User: What surface does this minibinder cover on its target, the transcriptional regulator CtsR from Bacillota?

Target sequence: MASLSDIIETFIKQMISDTNGAVEIQRNELANQFNCVPSQINYVISTRFTTDRGYYVESRRGGGGHVRIKRINVSRPGNYLMHIVSSMGNSISQQSAEVFINNFIDYDVISEREGYIMKAASSDRVIGPVPMPDRDMLRATLLKNMIMSLLV

Starting binder: MSRKDYIRIAKRYAEKNGGRLSPEDAIALMEDLKRRLGVDSPEVDELVERVLRAMGNGMMSAESVANLFYYILKRQ

This is the structural model for those sequences.
Amino acid sequence: MASLSDIIETFIKQMISDTNGAVEIQRNELANQFNCVPSQINYVISTRFTTDRGYYVESRRGGGGHVRIKRINVSRPGNYLMHIVSSMGNSISQQSAEVFINNFIDYDVISEREGYIMKAASSDRVIGPVPMPDRDMLRATLLKNMIMSLLV
Amino acid sequence: MSRKDYIRIAKRYAEKNGGRLSPEDAIALMEDLKRRLGVDSPEVDELVERVLRAMGNGMMSAESVANLFYYILKRQ
Repeated sequence: MASLSDIIETFIKQMISDTNGAVEIQRNELANQFNCVPSQINYVISTRFTTDRGYYVESRRGGGGHVRIKRINVSRPGNYLMHIVSSMGNSISQQSAEVFINNFIDYDVISEREGYIMKAASSDRVIGPVPMPDRDMLRATLLKNMIMSLLV
Repeated sequence: MSRKDYIRIAKRYAEKNGGRLSPEDAIALMEDLKRRLGVDSPEVDELVERVLRAMGNGMMSAESVANLFYYILKRQ
């Protein structure tokens, strides 16, 4: 179940990439193609395609299950990175940090090797001597500063 | 295999169609990737079938298909 949601998300993201930043989706048609219920498509859209994640969703023409998903236009990589930094918050667990780093790898913001280094440097193994809640706050600061260095 | 390797291999299957893959090309690519990785998994086959159905009769870029298949196979 969770893996199907991830595949639907990835498929929509790749369609957006292939179509120059926007896609129009008919929920019922997509649900049929994925052999799932329309509510699963709604769940994926509402949770995975948000402004915080760099997307804008709008309904079209009075319903009928159609939506338009647009990647927020970031003509410069720095705008995307700043949006991600702002969405991270002041505190992040190791598991959540690895999700962010994997997303950076998936979007070619960083290489897999760079991502491995960032995961290791921010891991509990490394910063574990810092007690909670300060550890998670330190992890967020580390990641934000590593990401900000890419803006140069 | 890295994500860049997936893209490189996928591009070979897309050469005849200007860098794009049909569902048939995507099937050939997945069979090649499974052979290279030694994967034989009903879960992988099910996810691939759903992706191919969603492609319908359309074409996707080699990079897009490679990214999808990388995600599906890296979970193994």

Model: It covers a mostly helical patch near the target's N-terminus, where hydrophobic Leu4, Ile7, Phe11 and Phe34 lie alongside polar Thr10, Gln14, Asp18 and Gln33. The binder meets it with helices 3 and 4 and the loop between them. All structures and binding effects here are inferred by computation, not measured.

User: Each step starts from the parent sequence, the best design so far. Does changing binder tyrosine 70 to phenylalanine weaken binding?

Model: No, predicted binding looks unaffected. Neither ring makes a lasting target contact from this spot on helix 4, so the hydroxyl seems dispensable. Only improvements are carried forward, so Tyr70 stays.

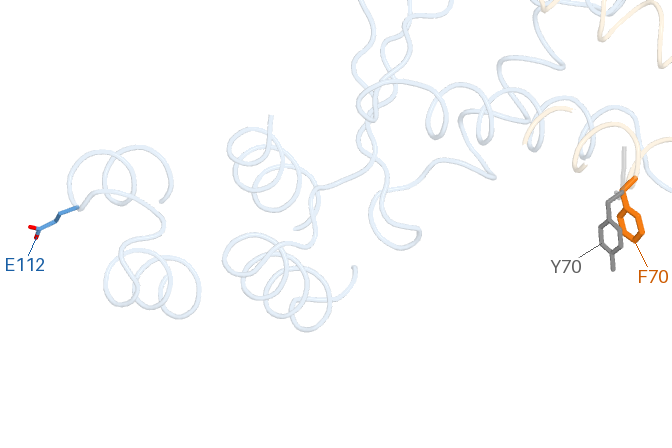
Tyrosine 70 to phenylalanine, with the old side chain in gray, the new one in orange and target Glu112 in blue. Dashes in these pictures mark polar contacts in a single prediction; the text follows the consensus of the predictions, so the two can differ.

User: In the model, does serine 64 to alanine tighten or loosen the complex?

Model: It loosens the modelled complex. Ser64, on helix 4, rests against target Gln14 and hydrogen-bonds to both Gln14 and Asp18. Alanine lacks the hydroxyl for those bonds, which may be why the variant has no reliable placement.

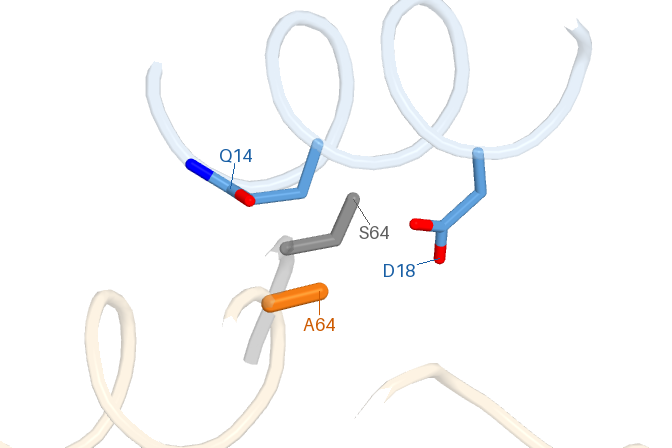
Serine 64 to alanine, with target Gln14 and Asp18.

User: Evaluate arginine 3 to methionine: better binder, worse binder, or equivalent?

Model: Equivalent, by prediction. Neither residue engages the target from helix 1. Elsewhere, binder Arg75 picks up a contact with target Met1, to no evident benefit.

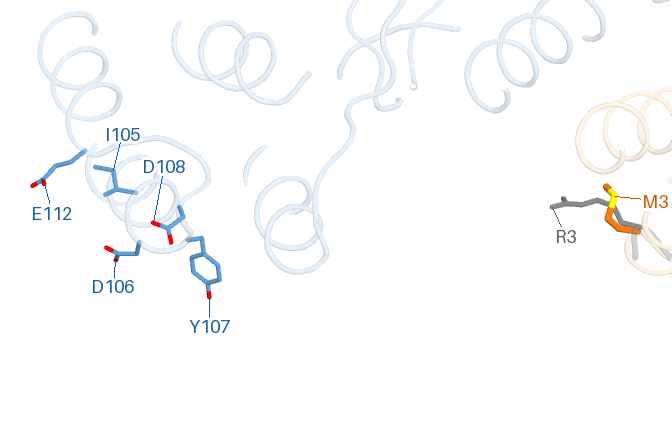
Arginine 3 to methionine, with target Ile105, Asp106, Tyr107, Asp108 and Glu112.

User: Weaker or stronger: the binder with serine 64 to asparagine?

Model: Weaker in the prediction, with no dependable bound structure. Asparagine can form hydrogen bonds, but its longer side chain probably cannot reproduce serine's close fit to target Gln14 and Asp18.

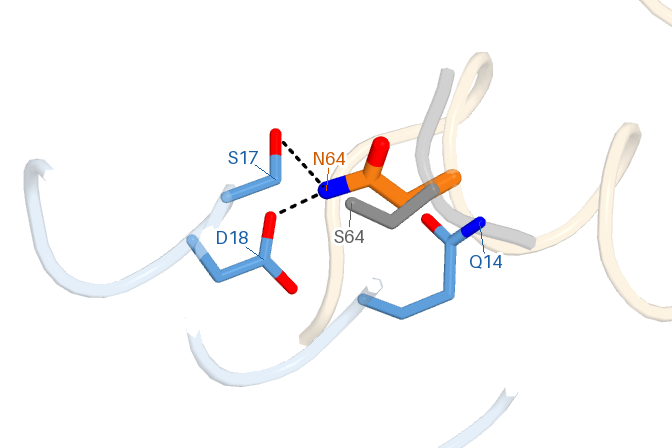
Serine 64 to asparagine, with target Gln14, Ser17 and Asp18.

User: Does serine 64 to threonine weaken binding?

Model: Yes, it is predicted to, and the docking becomes uncertain. Threonine keeps a hydroxyl, but its extra methyl may crowd the site or turn that hydroxyl away from target Gln14 and Asp18. Taken together, the replacements suggest that this position needs both small size and hydrogen bonding.

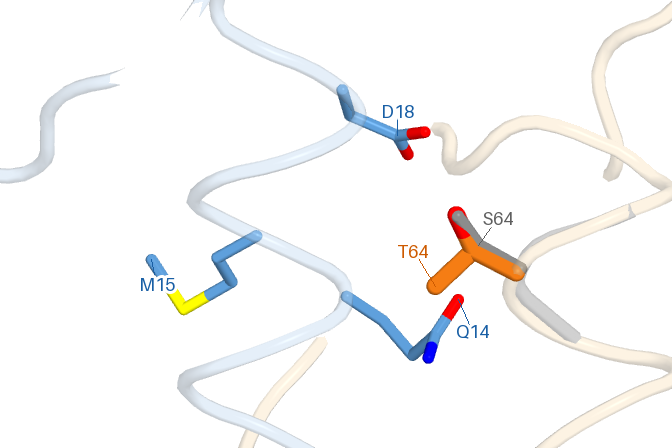
Serine 64 to threonine, with the variant laid onto the earlier design's pose beside target Gln14, Met15 and Asp18.

User: Does serine 61 to proline tighten or loosen the modelled complex?

Model: It loosens it, and the model finds no convincing arrangement. Ser61, in the binder's loop, hydrogen-bonds to target Asp18 through both backbone and side chain. Proline has neither a backbone NH nor a hydroxyl, so it likely forfeits both bonds.

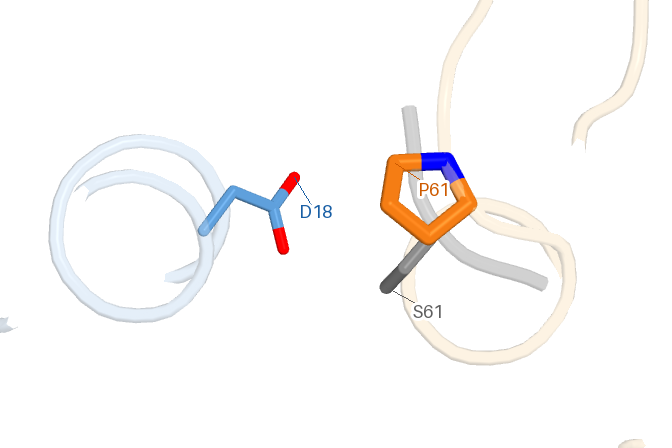
Serine 61 to proline, with target Asp18.

User: Is the binder with leucine 68 to isoleucine better, worse, or equivalent?

Model: Better, as computed. Leu68, on helix 4, lies against target Thr10 and Phe11. Isoleucine keeps both contacts and adds Gln14, so branching nearer the backbone seems to suit this surface. Ile68 enters the parent sequence.

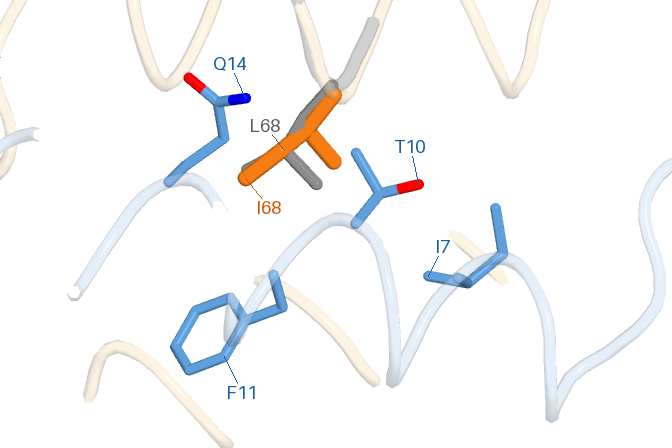
Leucine 68 to isoleucine, with target Ile7, Thr10, Phe11 and Gln14.

User: Weaker or stronger with tyrosine 71 to valine?

Model: Much stronger, by prediction. Tyr71 reaches from helix 4 to target Ala2 and Asp6, whereas valine settles against Thr10. A compact hydrophobic group plausibly lets the helices fit together more snugly. The gain comes even though binder Arg50 loses its hydrogen bond to the backbone of target Asn35. Val71 is carried forward.

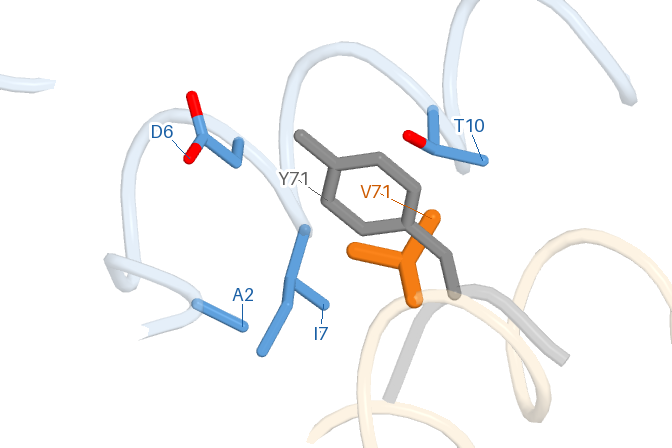
Tyrosine 71 to valine, with target Ala2, Asp6, Ile7 and Thr10.

User: Does arginine 53 to asparagine, together with isoleucine 68 to glutamine, weaken binding?

Model: Yes, predicted binding falls sharply, and no trustworthy pose emerges. In the parent sequence, Arg53 on helix 3 leans on target Gln33 and bonds to its backbone, while Ile68 covers target Thr10, Phe11 and Gln14. Asparagine may be too short, and glutamine too polar beside Phe11, but this step cannot separate their effects.

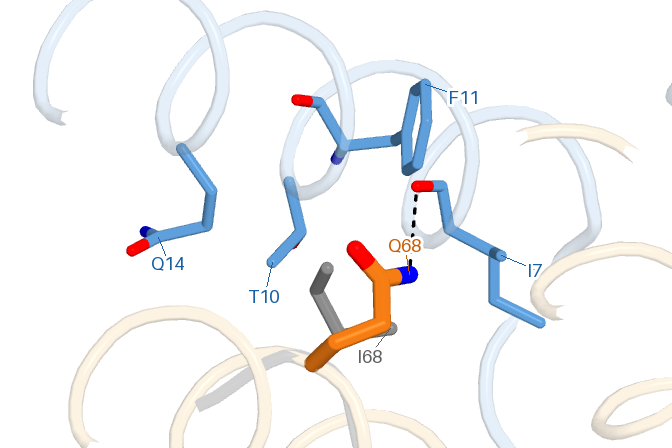
Isoleucine 68 to glutamine, with target Ile7, Thr10, Phe11 and Gln14.

User: In the model, does alanine 28 to lysine tighten or loosen the complex?

Model: Neither; modelled binding is about the same. This helix 2 position has no sustained target contact before or after. Binder Arg53 gains a hydrogen bond to the backbone of target Asn32, but the parent sequence stands.

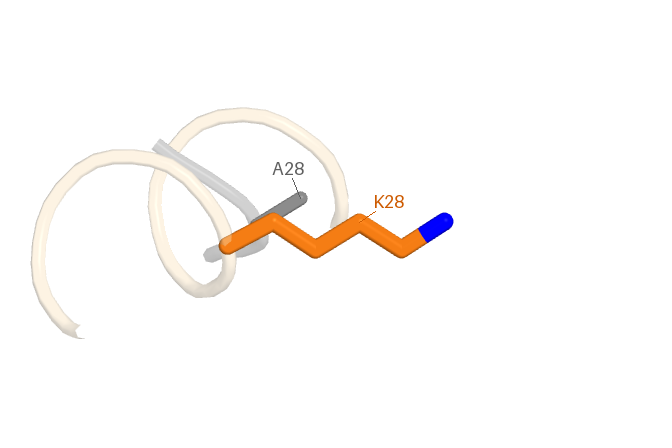
Alanine 28 to lysine, with no target residue near enough to draw.

User: Evaluate arginine 50 to glutamate with methionine 55 to tyrosine: better, worse, or equivalent?

Model: A far worse predicted binder, whose position on the target is unresolved. Both changes are on helix 3. Arg50 lies across target Leu4 and Phe34 and hydrogen-bonds to the Phe34 backbone, while Met55 only grazes target Phe11. Glutamate cannot donate that bond, and tyrosine may be too bulky. Either or both could be responsible.

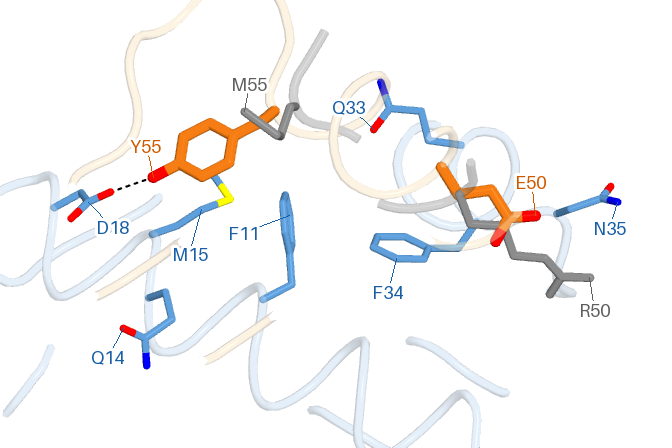
Arginine 50 to glutamate and methionine 55 to tyrosine, with target Phe11, Gln14, Met15, Asp18, Gln33, Phe34 and Asn35.

User: Weaker or stronger: the binder with arginine 50 to isoleucine?

Model: Much weaker in the model. Isoleucine still touches target Leu4 and Phe34 but loses the hydrogen bond to the Phe34 backbone. A new contact between binder Glu43 and target Met1 does not compensate. Hydrophobic packing alone appears insufficient at position 50.

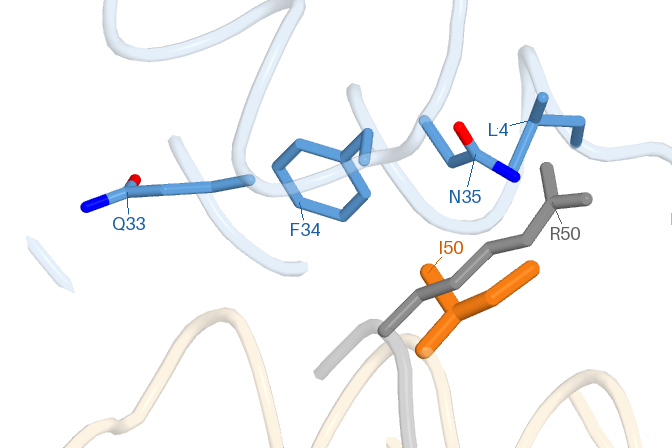
Arginine 50 to isoleucine, with target Leu4, Gln33, Phe34 and Asn35.

User: Does glutamate 63 to arginine plus isoleucine 68 to methionine weaken binding?

Model: Yes, the computed loss is large. Position 63 on helix 4 only brushes target Gln14 either way. Met68 keeps target Thr10 and Phe11 but trades Gln14 for Ile7, and binder Arg50 regains its bond to the target's Asn35 backbone. Flexible methionine may fit less well than isoleucine, though the charge reversal at 63 could also matter.

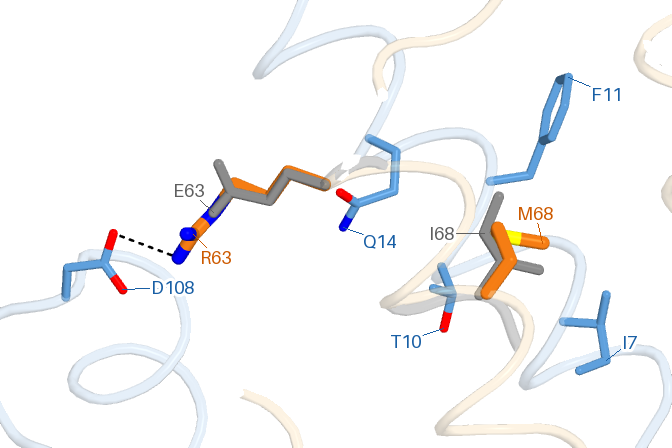
Glutamate 63 to arginine and isoleucine 68 to methionine, with the old binder laid onto the new pose beside target Ile7, Thr10, Phe11, Gln14 and Asp108.

User: Does asparagine 67 to histidine tighten or loosen the modelled complex?

Model: It is predicted to loosen it. Asn67, on helix 4, hydrogen-bonds to target Gln14, whereas histidine only rests against it. Binder Val71 also loses contact with target Thr10, while binder Arg50 recovers its bond to the target's Asn35 backbone. The losses apparently outweigh that gain.

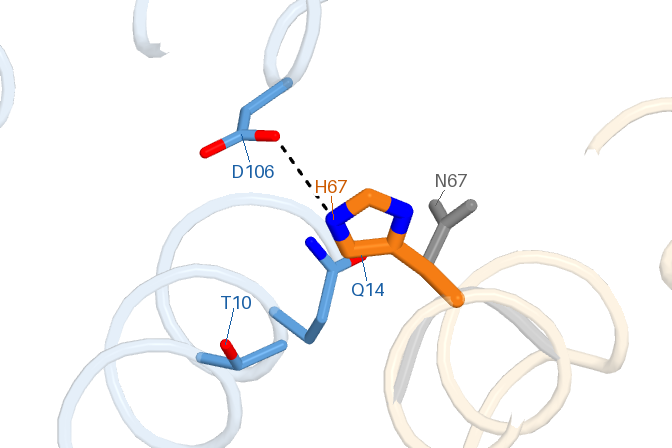
Asparagine 67 to histidine, with the old binder laid onto the new pose beside target Thr10, Gln14 and Asp106.

User: How does valine 51 to tryptophan rate: better, worse, or equivalent?

Model: Far worse by prediction, with no credible docked structure. Val51, on helix 3, skims target Ile7, Phe11 and Phe34. Such light contact need not mean spare room, and tryptophan's large ring probably forces the surfaces apart.

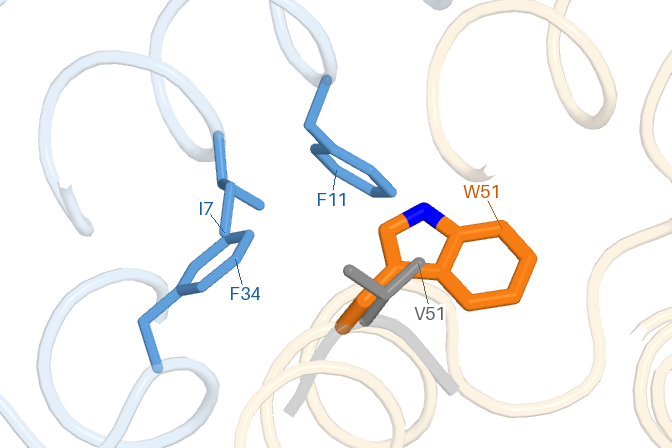
Valine 51 to tryptophan, with the variant laid onto the earlier design's pose beside target Ile7, Phe11 and Phe34.

User: Weaker or stronger: arginine 50 to lysine with arginine 75 to aspartate?

Model: Stronger, as modelled. Lysine preserves the packing against target Leu4 and Phe34 and the bond to the Phe34 backbone. Near the binder's C-terminus, Arg75 has only glancing contact with target Met1, and Asp75 with Met1 and Ala2. These contacts do not explain the gain, and neither change can take sole credit. Both join the parent sequence.

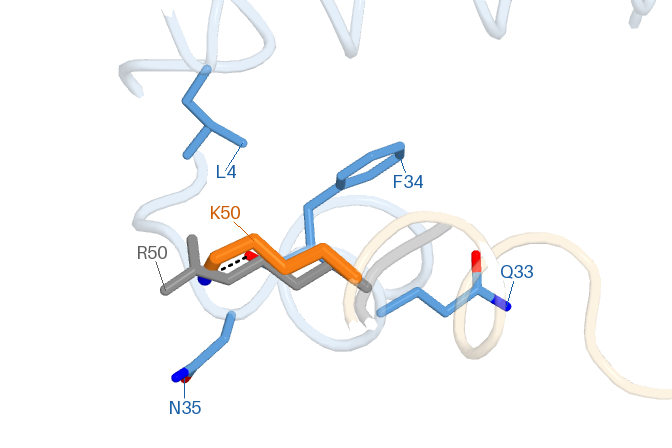
Arginine 50 to lysine, with target Leu4, Gln33, Phe34 and Asn35.

User: Does alanine 54 to leucine weaken binding?

Model: Yes, greatly, according to the prediction. Ala54, on helix 3, tucks against target Phe11 and Phe34. Leucine also reaches target Leu30 and Gln33, while binder Val71 gains target Asp6 and binder Met60 loses target Gln14. Despite the added contacts, the larger side chain likely acts as a wedge where a methyl group fits.

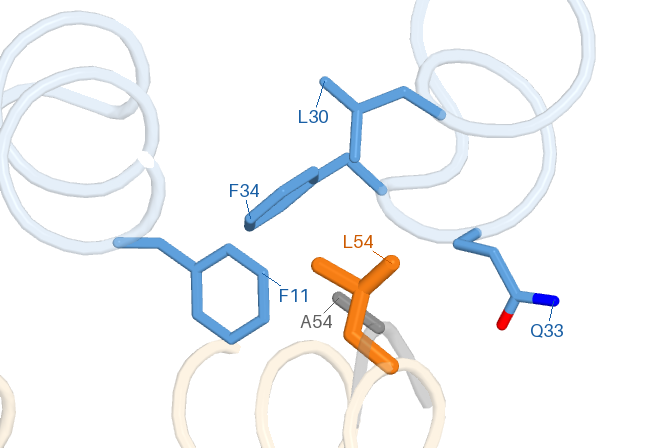
Alanine 54 to leucine, with target Phe11, Leu30, Gln33 and Phe34.

User: In the model, does methionine 60 to phenylalanine with asparagine 67 to histidine tighten or loosen the complex?

Model: It loosens the modelled complex. In the binder's loop, Phe60 keeps methionine's contact with target Phe11 but exchanges Gln14 for Met15. His67 touches target Thr10 and Gln14 without asparagine's hydrogen bond. Histidine alone is unfavorable in an earlier step, so it may account for the loss, and phenylalanine's own effect is unknown.

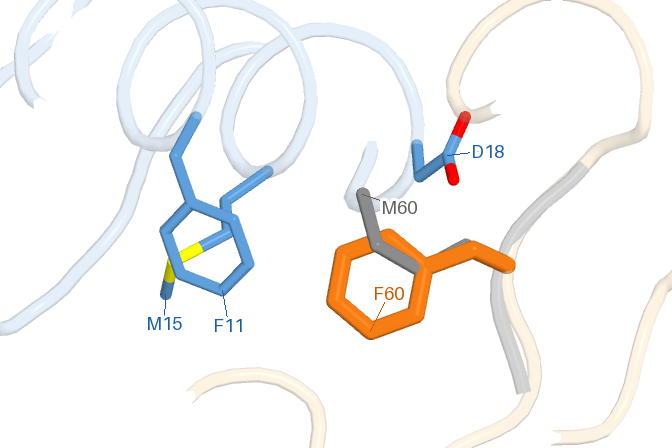
Methionine 60 to phenylalanine, with the old binder laid onto the new pose beside target Phe11, Met15 and Asp18.

User: Which design comes out best overall?

Model: The one combining leucine 68 to isoleucine, tyrosine 71 to valine, arginine 50 to lysine and arginine 75 to aspartate. It is predicted to bind far better than the start, and its interface is modelled with confidence.

Final binder: MSRKDYIRIAKRYAEKNGGRLSPEDAIALMEDLKRRLGVDSPEVDELVEKVLRAMGNGMMSAESVANIFYVILKDQ

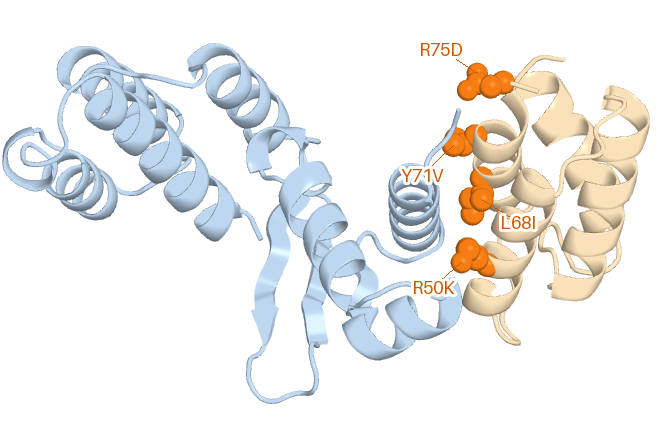
The whole final complex, with the target in pale blue, the binder in pale orange and side chains that differ from the start as orange spheres.

User: What does this target want from a binder?

Model: The predictions favor compact hydrophobic side chains at the center: binder Ala54 against target Phe11 and Phe34, Ile68 against Thr10, Phe11 and Gln14, and Val71 against Ile7 and Thr10. Binder Leu47 and Ile72 also cover target Ile7, and binder Met60 covers target Phe11 and Gln14.

At the edges, they favor well-placed hydrogen bonds. Binder Ser61, Ser64 and Asn67 together hold target Asp18 and Gln14. On the other side, binder position 50 appears to need a long, positively charged donor, lysine or arginine, to reach the backbone of target Phe34, while binder Arg53 bonds to the backbone of target Gln33.

They argue against bulk at binder positions 51, 54 and 71, and against giving up the hydrogen bonds at 50, 61, 64 and 67. The changes away from the interface, at 3, 28 and 70, make little predicted difference.